Replacing residues in a minibinder against a DUF5640 domain-containing protein

The target is a DUF5640 domain-containing protein from a Verrucomicrobiota bacterium.

Target sequence: MLVSFCIVTGCGGASHQIVGSWRVGDDSTAMVWEFSNDGSVQMGTNRGRYSFGDNHRIKIETSIATSVYQMELVGDKMTLKDPNGSKLVLTKVK

Starting binder sequence: NEEDKETEKFVKQVKFKKERSRKLAAPLMIRLRKQEPKLFEKLKKALKKASPKQLERFEKMLEKVKGSSFLAKKLFVILWLQEVKDENQ

All structures and binding outcomes described here are computed predictions, not measurements.

Problem: What does F76Y, in the binder's fifth helix, do to the starting design?

Solution: It is predicted to be neutral. Phe76 rests against the target's Thr29 and Met31, while tyrosine keeps only the Met31 contact. An aromatic ring beside that methionine seems to serve equally well with or without a hydroxyl. The starting design remains the running best.

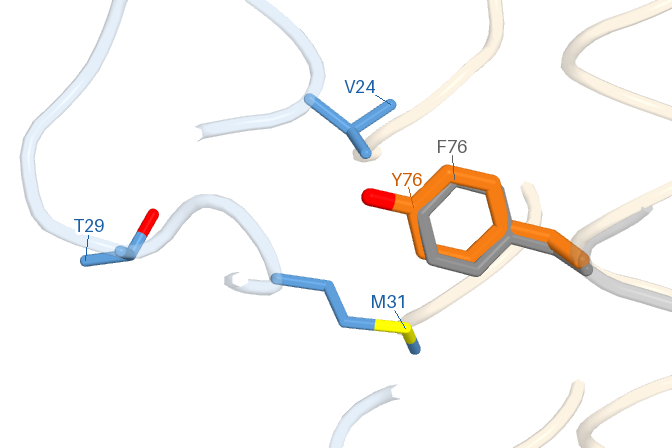
F76Y is shown with the old side chain in gray, the new one in orange, and target residues Val24, Thr29 and Met31 in blue. The close-ups each come from a single predicted structure, whose polar contacts are dashed; the text goes by what most predictions agree on, which may be fewer bonds.

Problem: How does E83S, farther along the same helix, compare with the running best?

Solution: The mutant ranks about the same and is set aside. Glu83 only grazes the target's Thr45 and Asn46, so there may be little to lose with its charge and length. The mutant's placement on the target is uncertain, leaving the serine's contacts unknown.

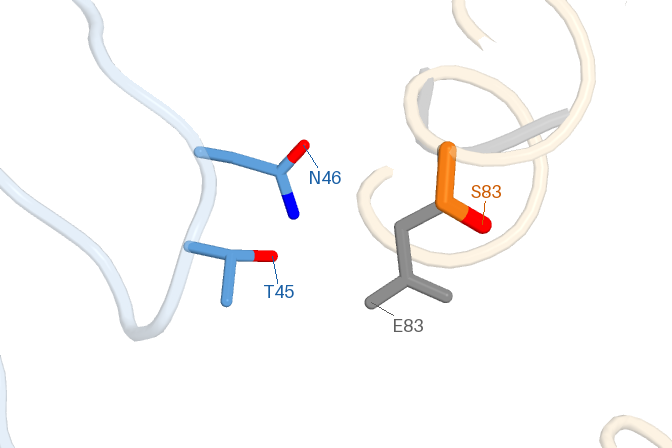
E83S is shown beside target residues Thr45 and Asn46.

Problem: What happens when K74Y puts an aromatic ring in place of a charge on the fifth helix?

Solution: Predicted affinity is lower, so Lys74 stays. The lysine forms a salt bridge with the target's Asp82, which uncharged tyrosine cannot reproduce. A rigid ring may also fit poorly where a flexible chain lies, but the mutant has no reliable bound arrangement to distinguish these explanations.

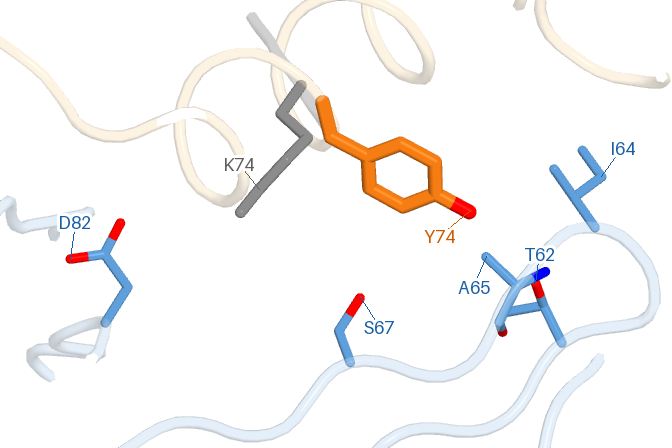
K74Y appears with target residues Thr62, Ile64, Ala65, Ser67 and Asp82.

Problem: How does the binder respond to K85L, near the end of the fifth helix?

Solution: Predicted binding is essentially unchanged, and the running best stands. Lys85 just brushes the target's Ser63 and Ile64. Leucine could in principle pack against that isoleucine, but the model cannot place this mutant with confidence and gives no evidence of such a gain.

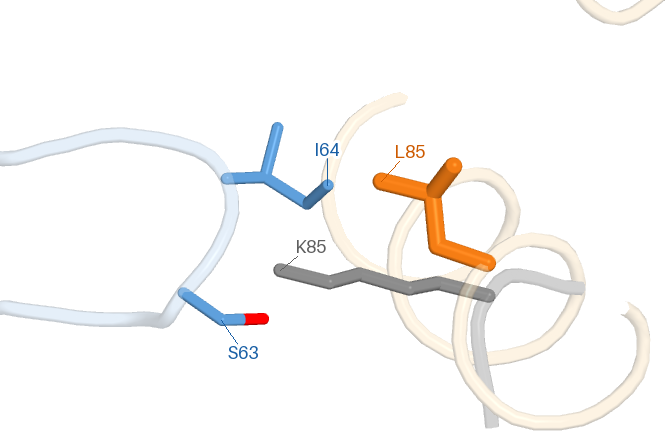
K85L is drawn with target residues Ser63 and Ile64.

Problem: What is the effect of L71Y, near the beginning of the fifth helix?

Solution: The replacement is predicted to be deleterious and is dropped. Leu71 nestles among the target's Tyr69, Asp82, Ser86, Lys87 and Leu88, all on strands. No dependable contacts emerge for tyrosine, whose longer, flatter, polar-tipped side chain may not fit a site that accommodates leucine.

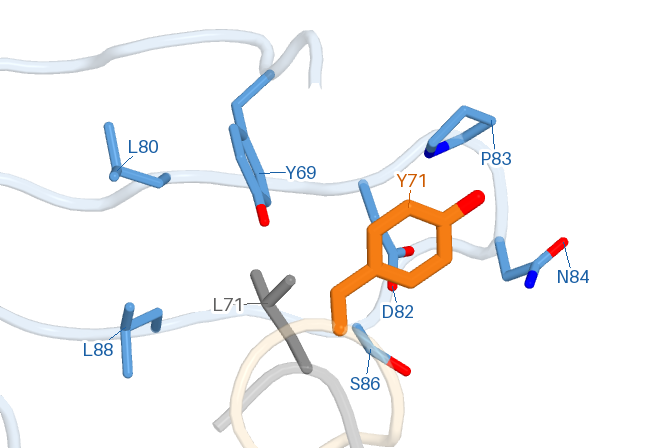
L71Y is shown among target residues including Tyr69, Asp82, Ser86 and Leu88.

Problem: How does L79M, an exchange of nonpolar side chains in the fifth helix, fare?

Solution: It ranks about level with the running best and is not adopted. Leu79 lies against the target's Met31, Met43 and Asn46. The new methionine still touches both target methionines and makes a backbone hydrogen bond to Asn46, which suggests that these similarly sized residues do much the same job.

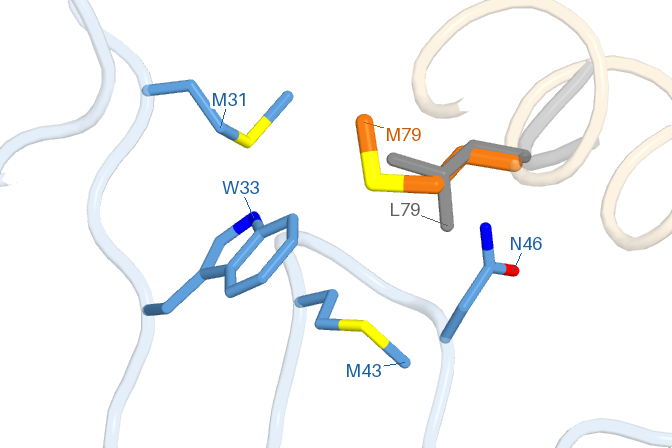
L79M appears with target residues Met31, Trp33, Met43 and Asn46.

Problem: What follows from A72L, which enlarges a side chain early in the fifth helix?

Solution: Predicted affinity is higher, and this mutant becomes the running best. Ala72 scarcely reaches the target's Leu88, whereas leucine packs against both Leu88 and Thr29. Elsewhere, the binder's Leu79 gains a backbone hydrogen bond to target Asn46. The larger nonpolar side chain probably fills space that alanine leaves open.

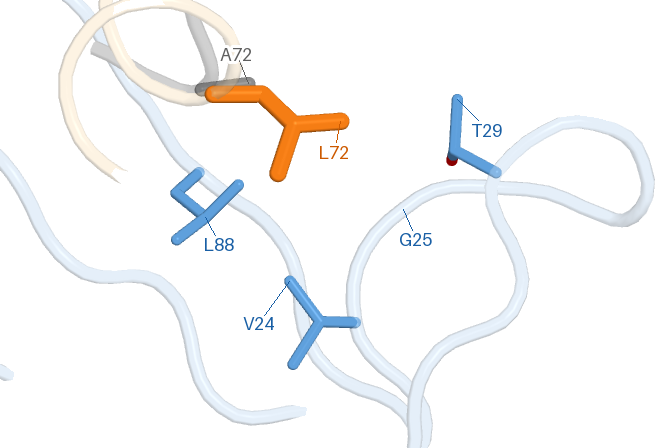
A72L is drawn with target residues Val24, Gly25, Thr29 and Leu88.

Problem: With Leu72 in place, what does K64Y in the binder's fourth helix do?

Solution: It is predicted to diminish binding, so Lys64 is retained. The lysine leans on the target's Thr29, and the tyrosine mutant settles into no trustworthy position. A flexible chain may follow this helical patch of the target more easily than a ring can.

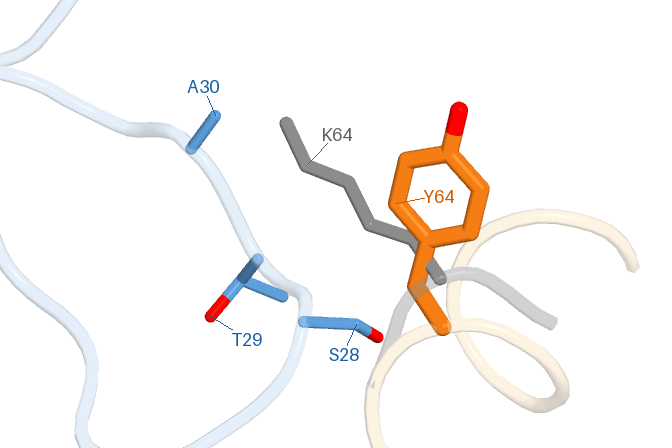
K64Y is shown next to target residues Ser28, Thr29 and Ala30.

Problem: How does L75V, which shortens a side chain in the fifth helix, affect the design?

Solution: The modelled interface improves, and Val75 joins Leu72 in the running best. Both leucine and valine contact the target's Trp33, while the binder's Leu79 loses its contact with target Met31. These contacts do not explain the gain, though a more compact residue may let the helix sit more comfortably over the bulky tryptophan.

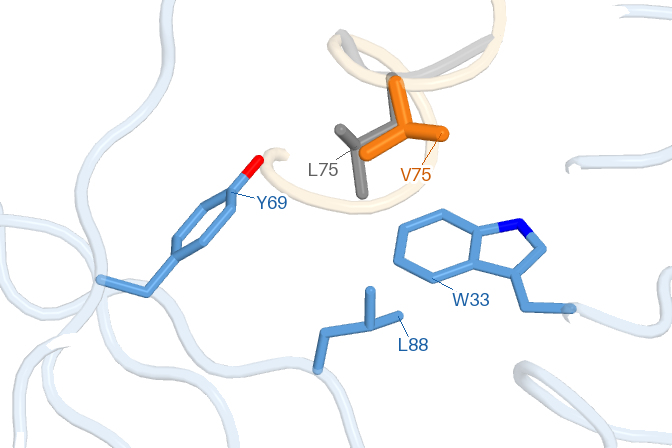
L75V appears with target residues Trp33, Tyr69 and Leu88.

Problem: What does F76Y do now that the binder carries Leu72 and Val75?

Solution: Predicted affinity again holds about steady, and Phe76 stays. Tyrosine keeps the contact with target Met31 and trades packing against Thr29 for a hydrogen bond to its backbone. The binder's Val75 and Leu79 gain contact with Met31, but Leu79 parts from target Met43 and binder Lys85 from target Ile64. The gains and losses appear to cancel.

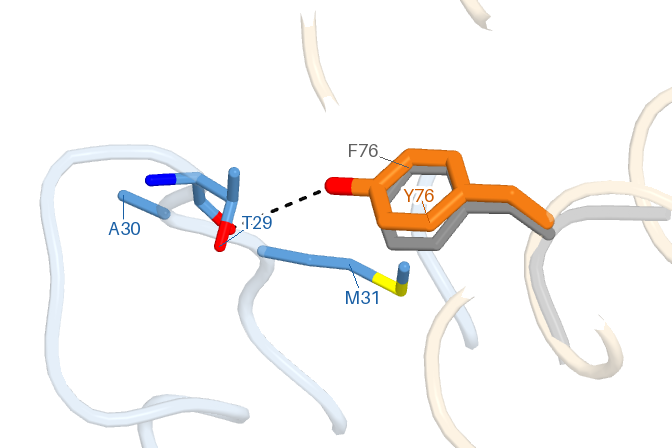
F76Y is drawn with target residues Thr29, Ala30 and Met31.

Problem: What comes of L39K, which adds a charge to the binder's third helix?

Solution: The mutant ranks far worse and is discarded. Leu39 lightly touches the target's Ile64, and lysine is just as marginal against Ala65. Binder Gln82 gains a hydrogen bond to target Thr62, while binder Gln35 stops packing against target Asn84. Such modest shifts hardly account for so large a drop; perhaps leucine supports the binder's own fold in a way that a charged residue cannot.

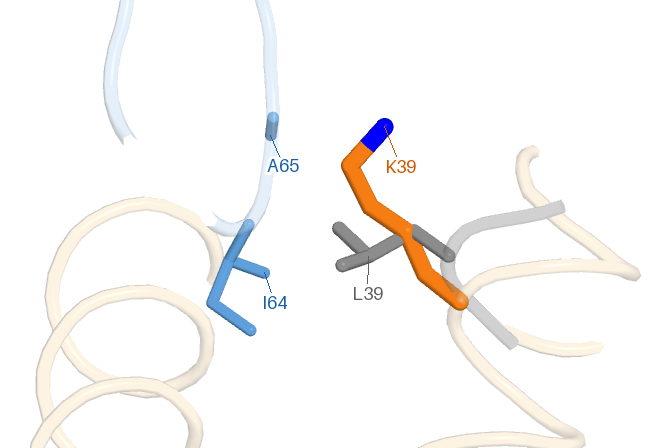
L39K is shown beside target residues Ile64 and Ala65.

Problem: How does the fifth helix take to arginine in L71R?

Solution: Predicted affinity is much lower, and Leu71 is kept. Arginine might seem a partner for the target's Asp82, but no credible bound arrangement emerges, whereas leucine packs against that residue along with Tyr69, Ser86, Lys87 and Leu88. Together with L71Y, this suggests that the site prefers a moderately sized nonpolar side chain to a larger, more polar one.

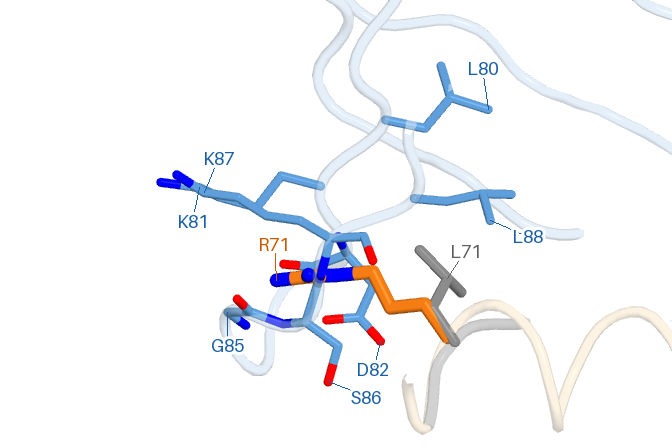
L71R is laid onto the earlier design's pose, with target residues including Asp82, Ser86, Lys87 and Leu88.

Problem: What is the result of L79T, which puts a small polar residue in the fifth helix?

Solution: It is predicted to boost binding, and the running best now carries Leu72, Val75 and Thr79. Leu79 packs against target Met43 and Asn46, with a backbone hydrogen bond to the latter, while threonine only skims Met31 and Asn46. The binder's Gln82 gives up its hydrogen bond to the backbone of target Arg47, gaining one to Ser63 and packing against Ile64. Binder Lys74 loses its salt bridge to target Asp82, and binder Lys85 its contact with Ile64. Since threonine itself touches so little, the benefit may come from letting the helix settle differently against the target's Ser63 and Ile64 loop.

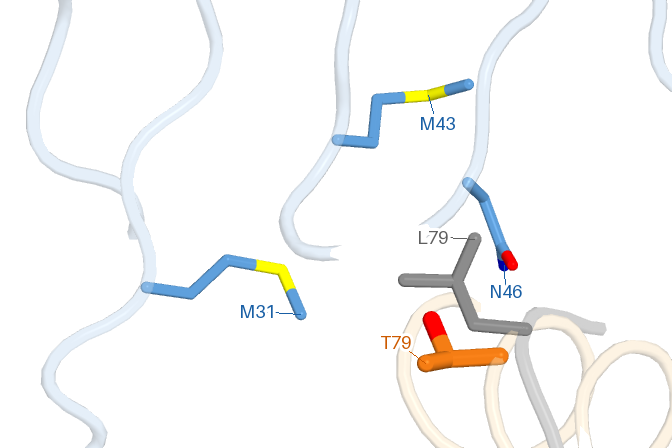
L79T appears with target residues Met31, Met43 and Asn46.

Problem: In this new setting, how does L72A, a return to the starting residue, compare?

Solution: The modelled interface deteriorates, so Leu72 stays. Its packing against the target's Thr29 and Leu88 gives way to faint alanine contacts with Lys87 and Leu88, and binder Gln35 no longer packs against target Asn84. This mirrors A72L and supports the idea that the position needs enough reach to fill the gap.

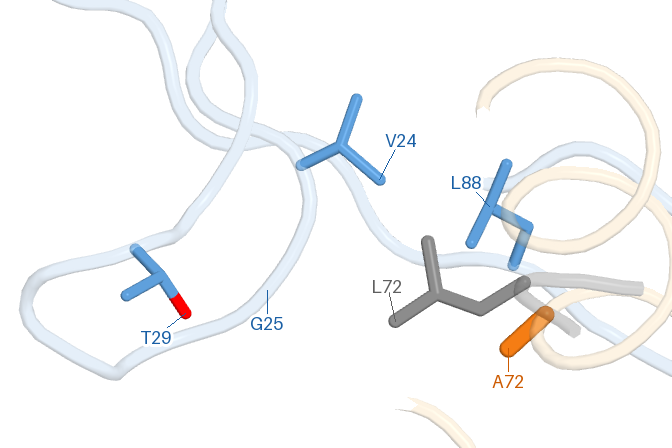
L72A is drawn with target residues Val24, Gly25, Thr29 and Leu88.

Problem: What happens when I78F brings an aromatic ring to the middle of the fifth helix?

Solution: The replacement is predicted to be strongly deleterious, and Ile78 remains. Isoleucine sits against the target's Ile64 and Ala65, a close match of nonpolar surfaces. The wider phenylalanine ring may crowd this patch, although the mutant's position is too uncertain to show a clash.

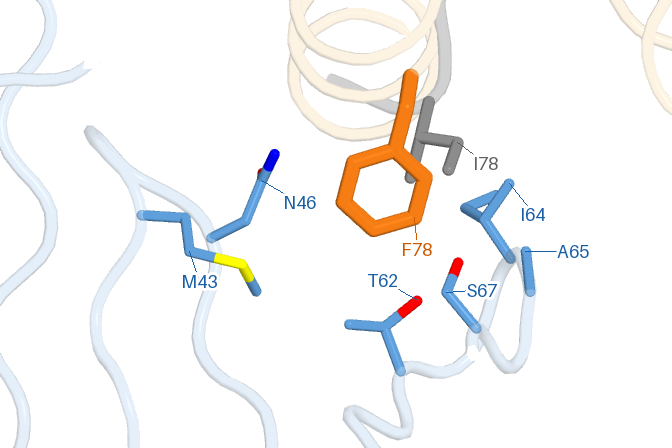
I78F is shown with target residues including Thr62, Ile64, Ala65 and Ser67.

Problem: What does T7V, in the binder's first helix, do?

Solution: The replacement is predicted to be neutral and is not carried forward. Neither threonine nor the similarly shaped valine makes lasting contact with the target, which probably explains why exchanging a hydroxyl for a methyl matters so little.

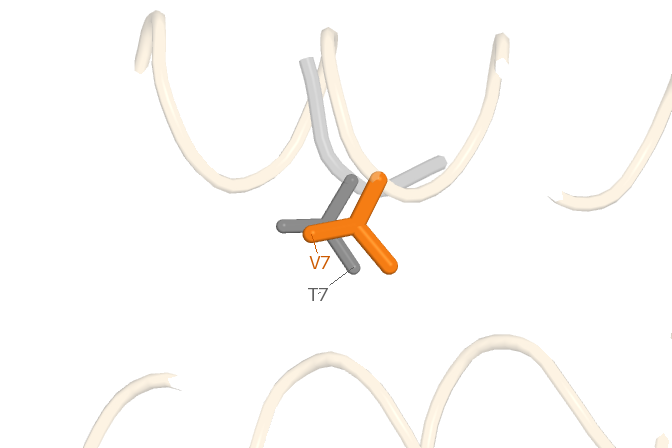
T7V is shown with no target residue near enough to be drawn.

Problem: How does K74G, which removes a side chain from the fifth helix, fare?

Solution: It ranks far worse, and the running best keeps Lys74. In this design the lysine no longer pairs with target Asp82 and only grazes Ser67 and Tyr69, so lost contacts explain little. The mutant cannot be placed reliably on the target. Glycine tends to destabilize helices, and here it may loosen the one that carries most of the interface.

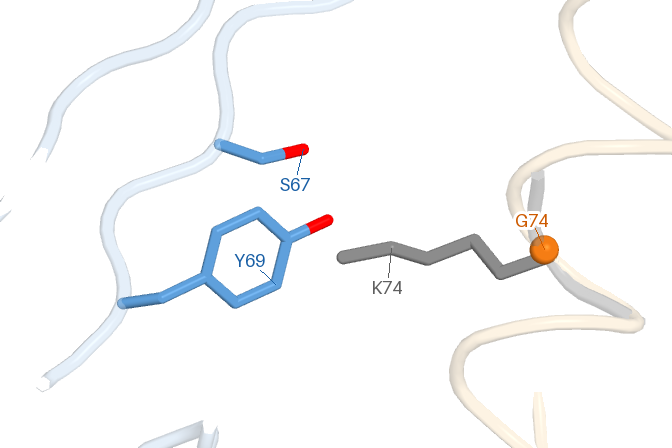
K74G is laid onto the earlier design's pose, beside target residues Ser67 and Tyr69.

Problem: What is the effect of K42W, in the binder's third helix?

Solution: It is predicted to diminish binding greatly and is not adopted. Lys42 makes a hydrogen bond to the backbone of target Ile64, while tryptophan only packs against that residue. Binder Glu83 gains a hydrogen bond to target Thr45, but binder Arg31 loses one to target Ser86, and binder Gln35 loses both its hydrogen bond and its packing with target Asn84. The large ring may push this side of the binder away from its polar partners.

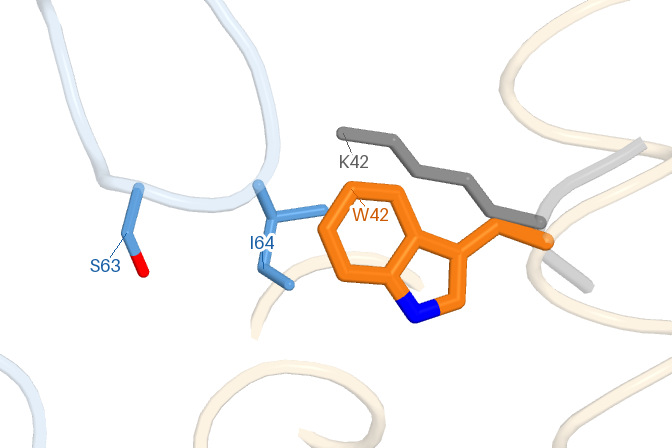
K42W appears with target residues Ser63 and Ile64.

Problem: With Thr79 present, what does V75L, another return to a starting residue, do?

Solution: The modelled interface deteriorates sharply, so Val75 stays. Valine now packs against both Met31 and Trp33 of the target, whereas leucine touches only Trp33. As with L75V, the shorter side chain comes out ahead, perhaps because it lets the helix lie closer to these strand residues.

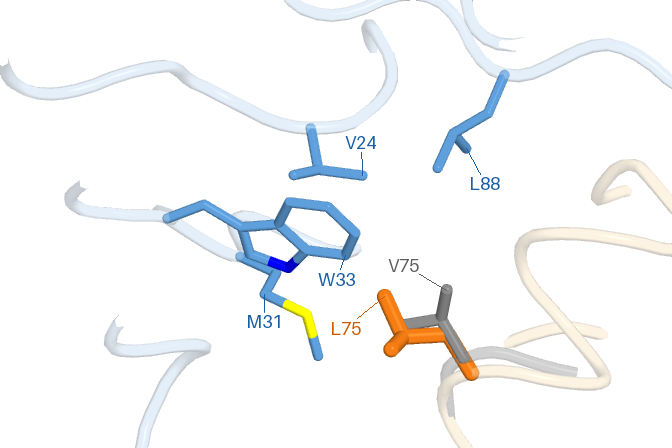
V75L is drawn with target residues Val24, Met31, Trp33 and Leu88.

The best design overall combines A72L, L75V and L79T. It ranks far better than the starting design, and its interface is predicted with confidence.

Final binder sequence: NEEDKETEKFVKQVKFKKERSRKLAAPLMIRLRKQEPKLFEKLKKALKKASPKQLERFEKMLEKVKGSSFLLKKVFVITWLQEVKDENQ

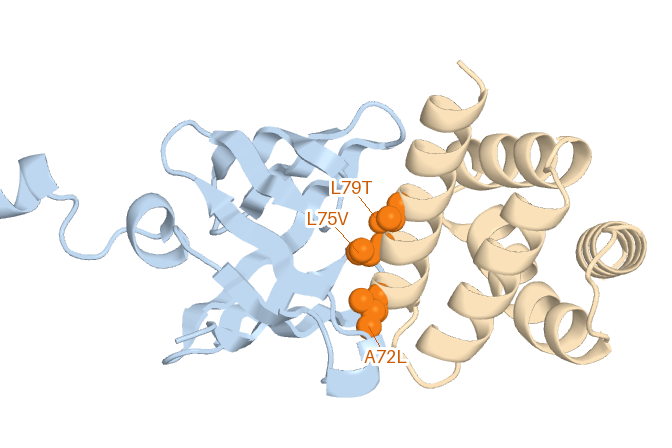
The whole final complex is shown with the target in pale blue, the binder in pale orange, and the side chains from A72L, L75V and L79T as orange spheres.

The predictions favor a binder that lays well-sized nonpolar side chains along its fifth helix. Leu71 sits among the target's Tyr69, Asp82, Ser86, Lys87 and Leu88; Leu72 reaches target Thr29 and Leu88; compact Val75 fits over target Met31 and Trp33; and Ile78 and Leu81 meet target Ile64. Position 76 accepts either phenylalanine or tyrosine against target Met31, and at position 79 threonine is preferred to leucine even though it touches less.

Around this core, the favored design makes hydrogen bonds from binder Arg31, Gln35 and Gln82 to target Ser86, Asn84 and Ser63 respectively, and from binder Lys42, Lys64 and Ser69 to the backbones of target Ile64, Thr29 and Lys87. The replacements tried at binder positions 7, 83 and 85 make little difference. The predictions argue against aromatic rings at binder positions 42, 64, 71, 74 and 78, a positive charge in place of Leu39 or Leu71, alanine at 72, glycine at 74 and leucine at 75.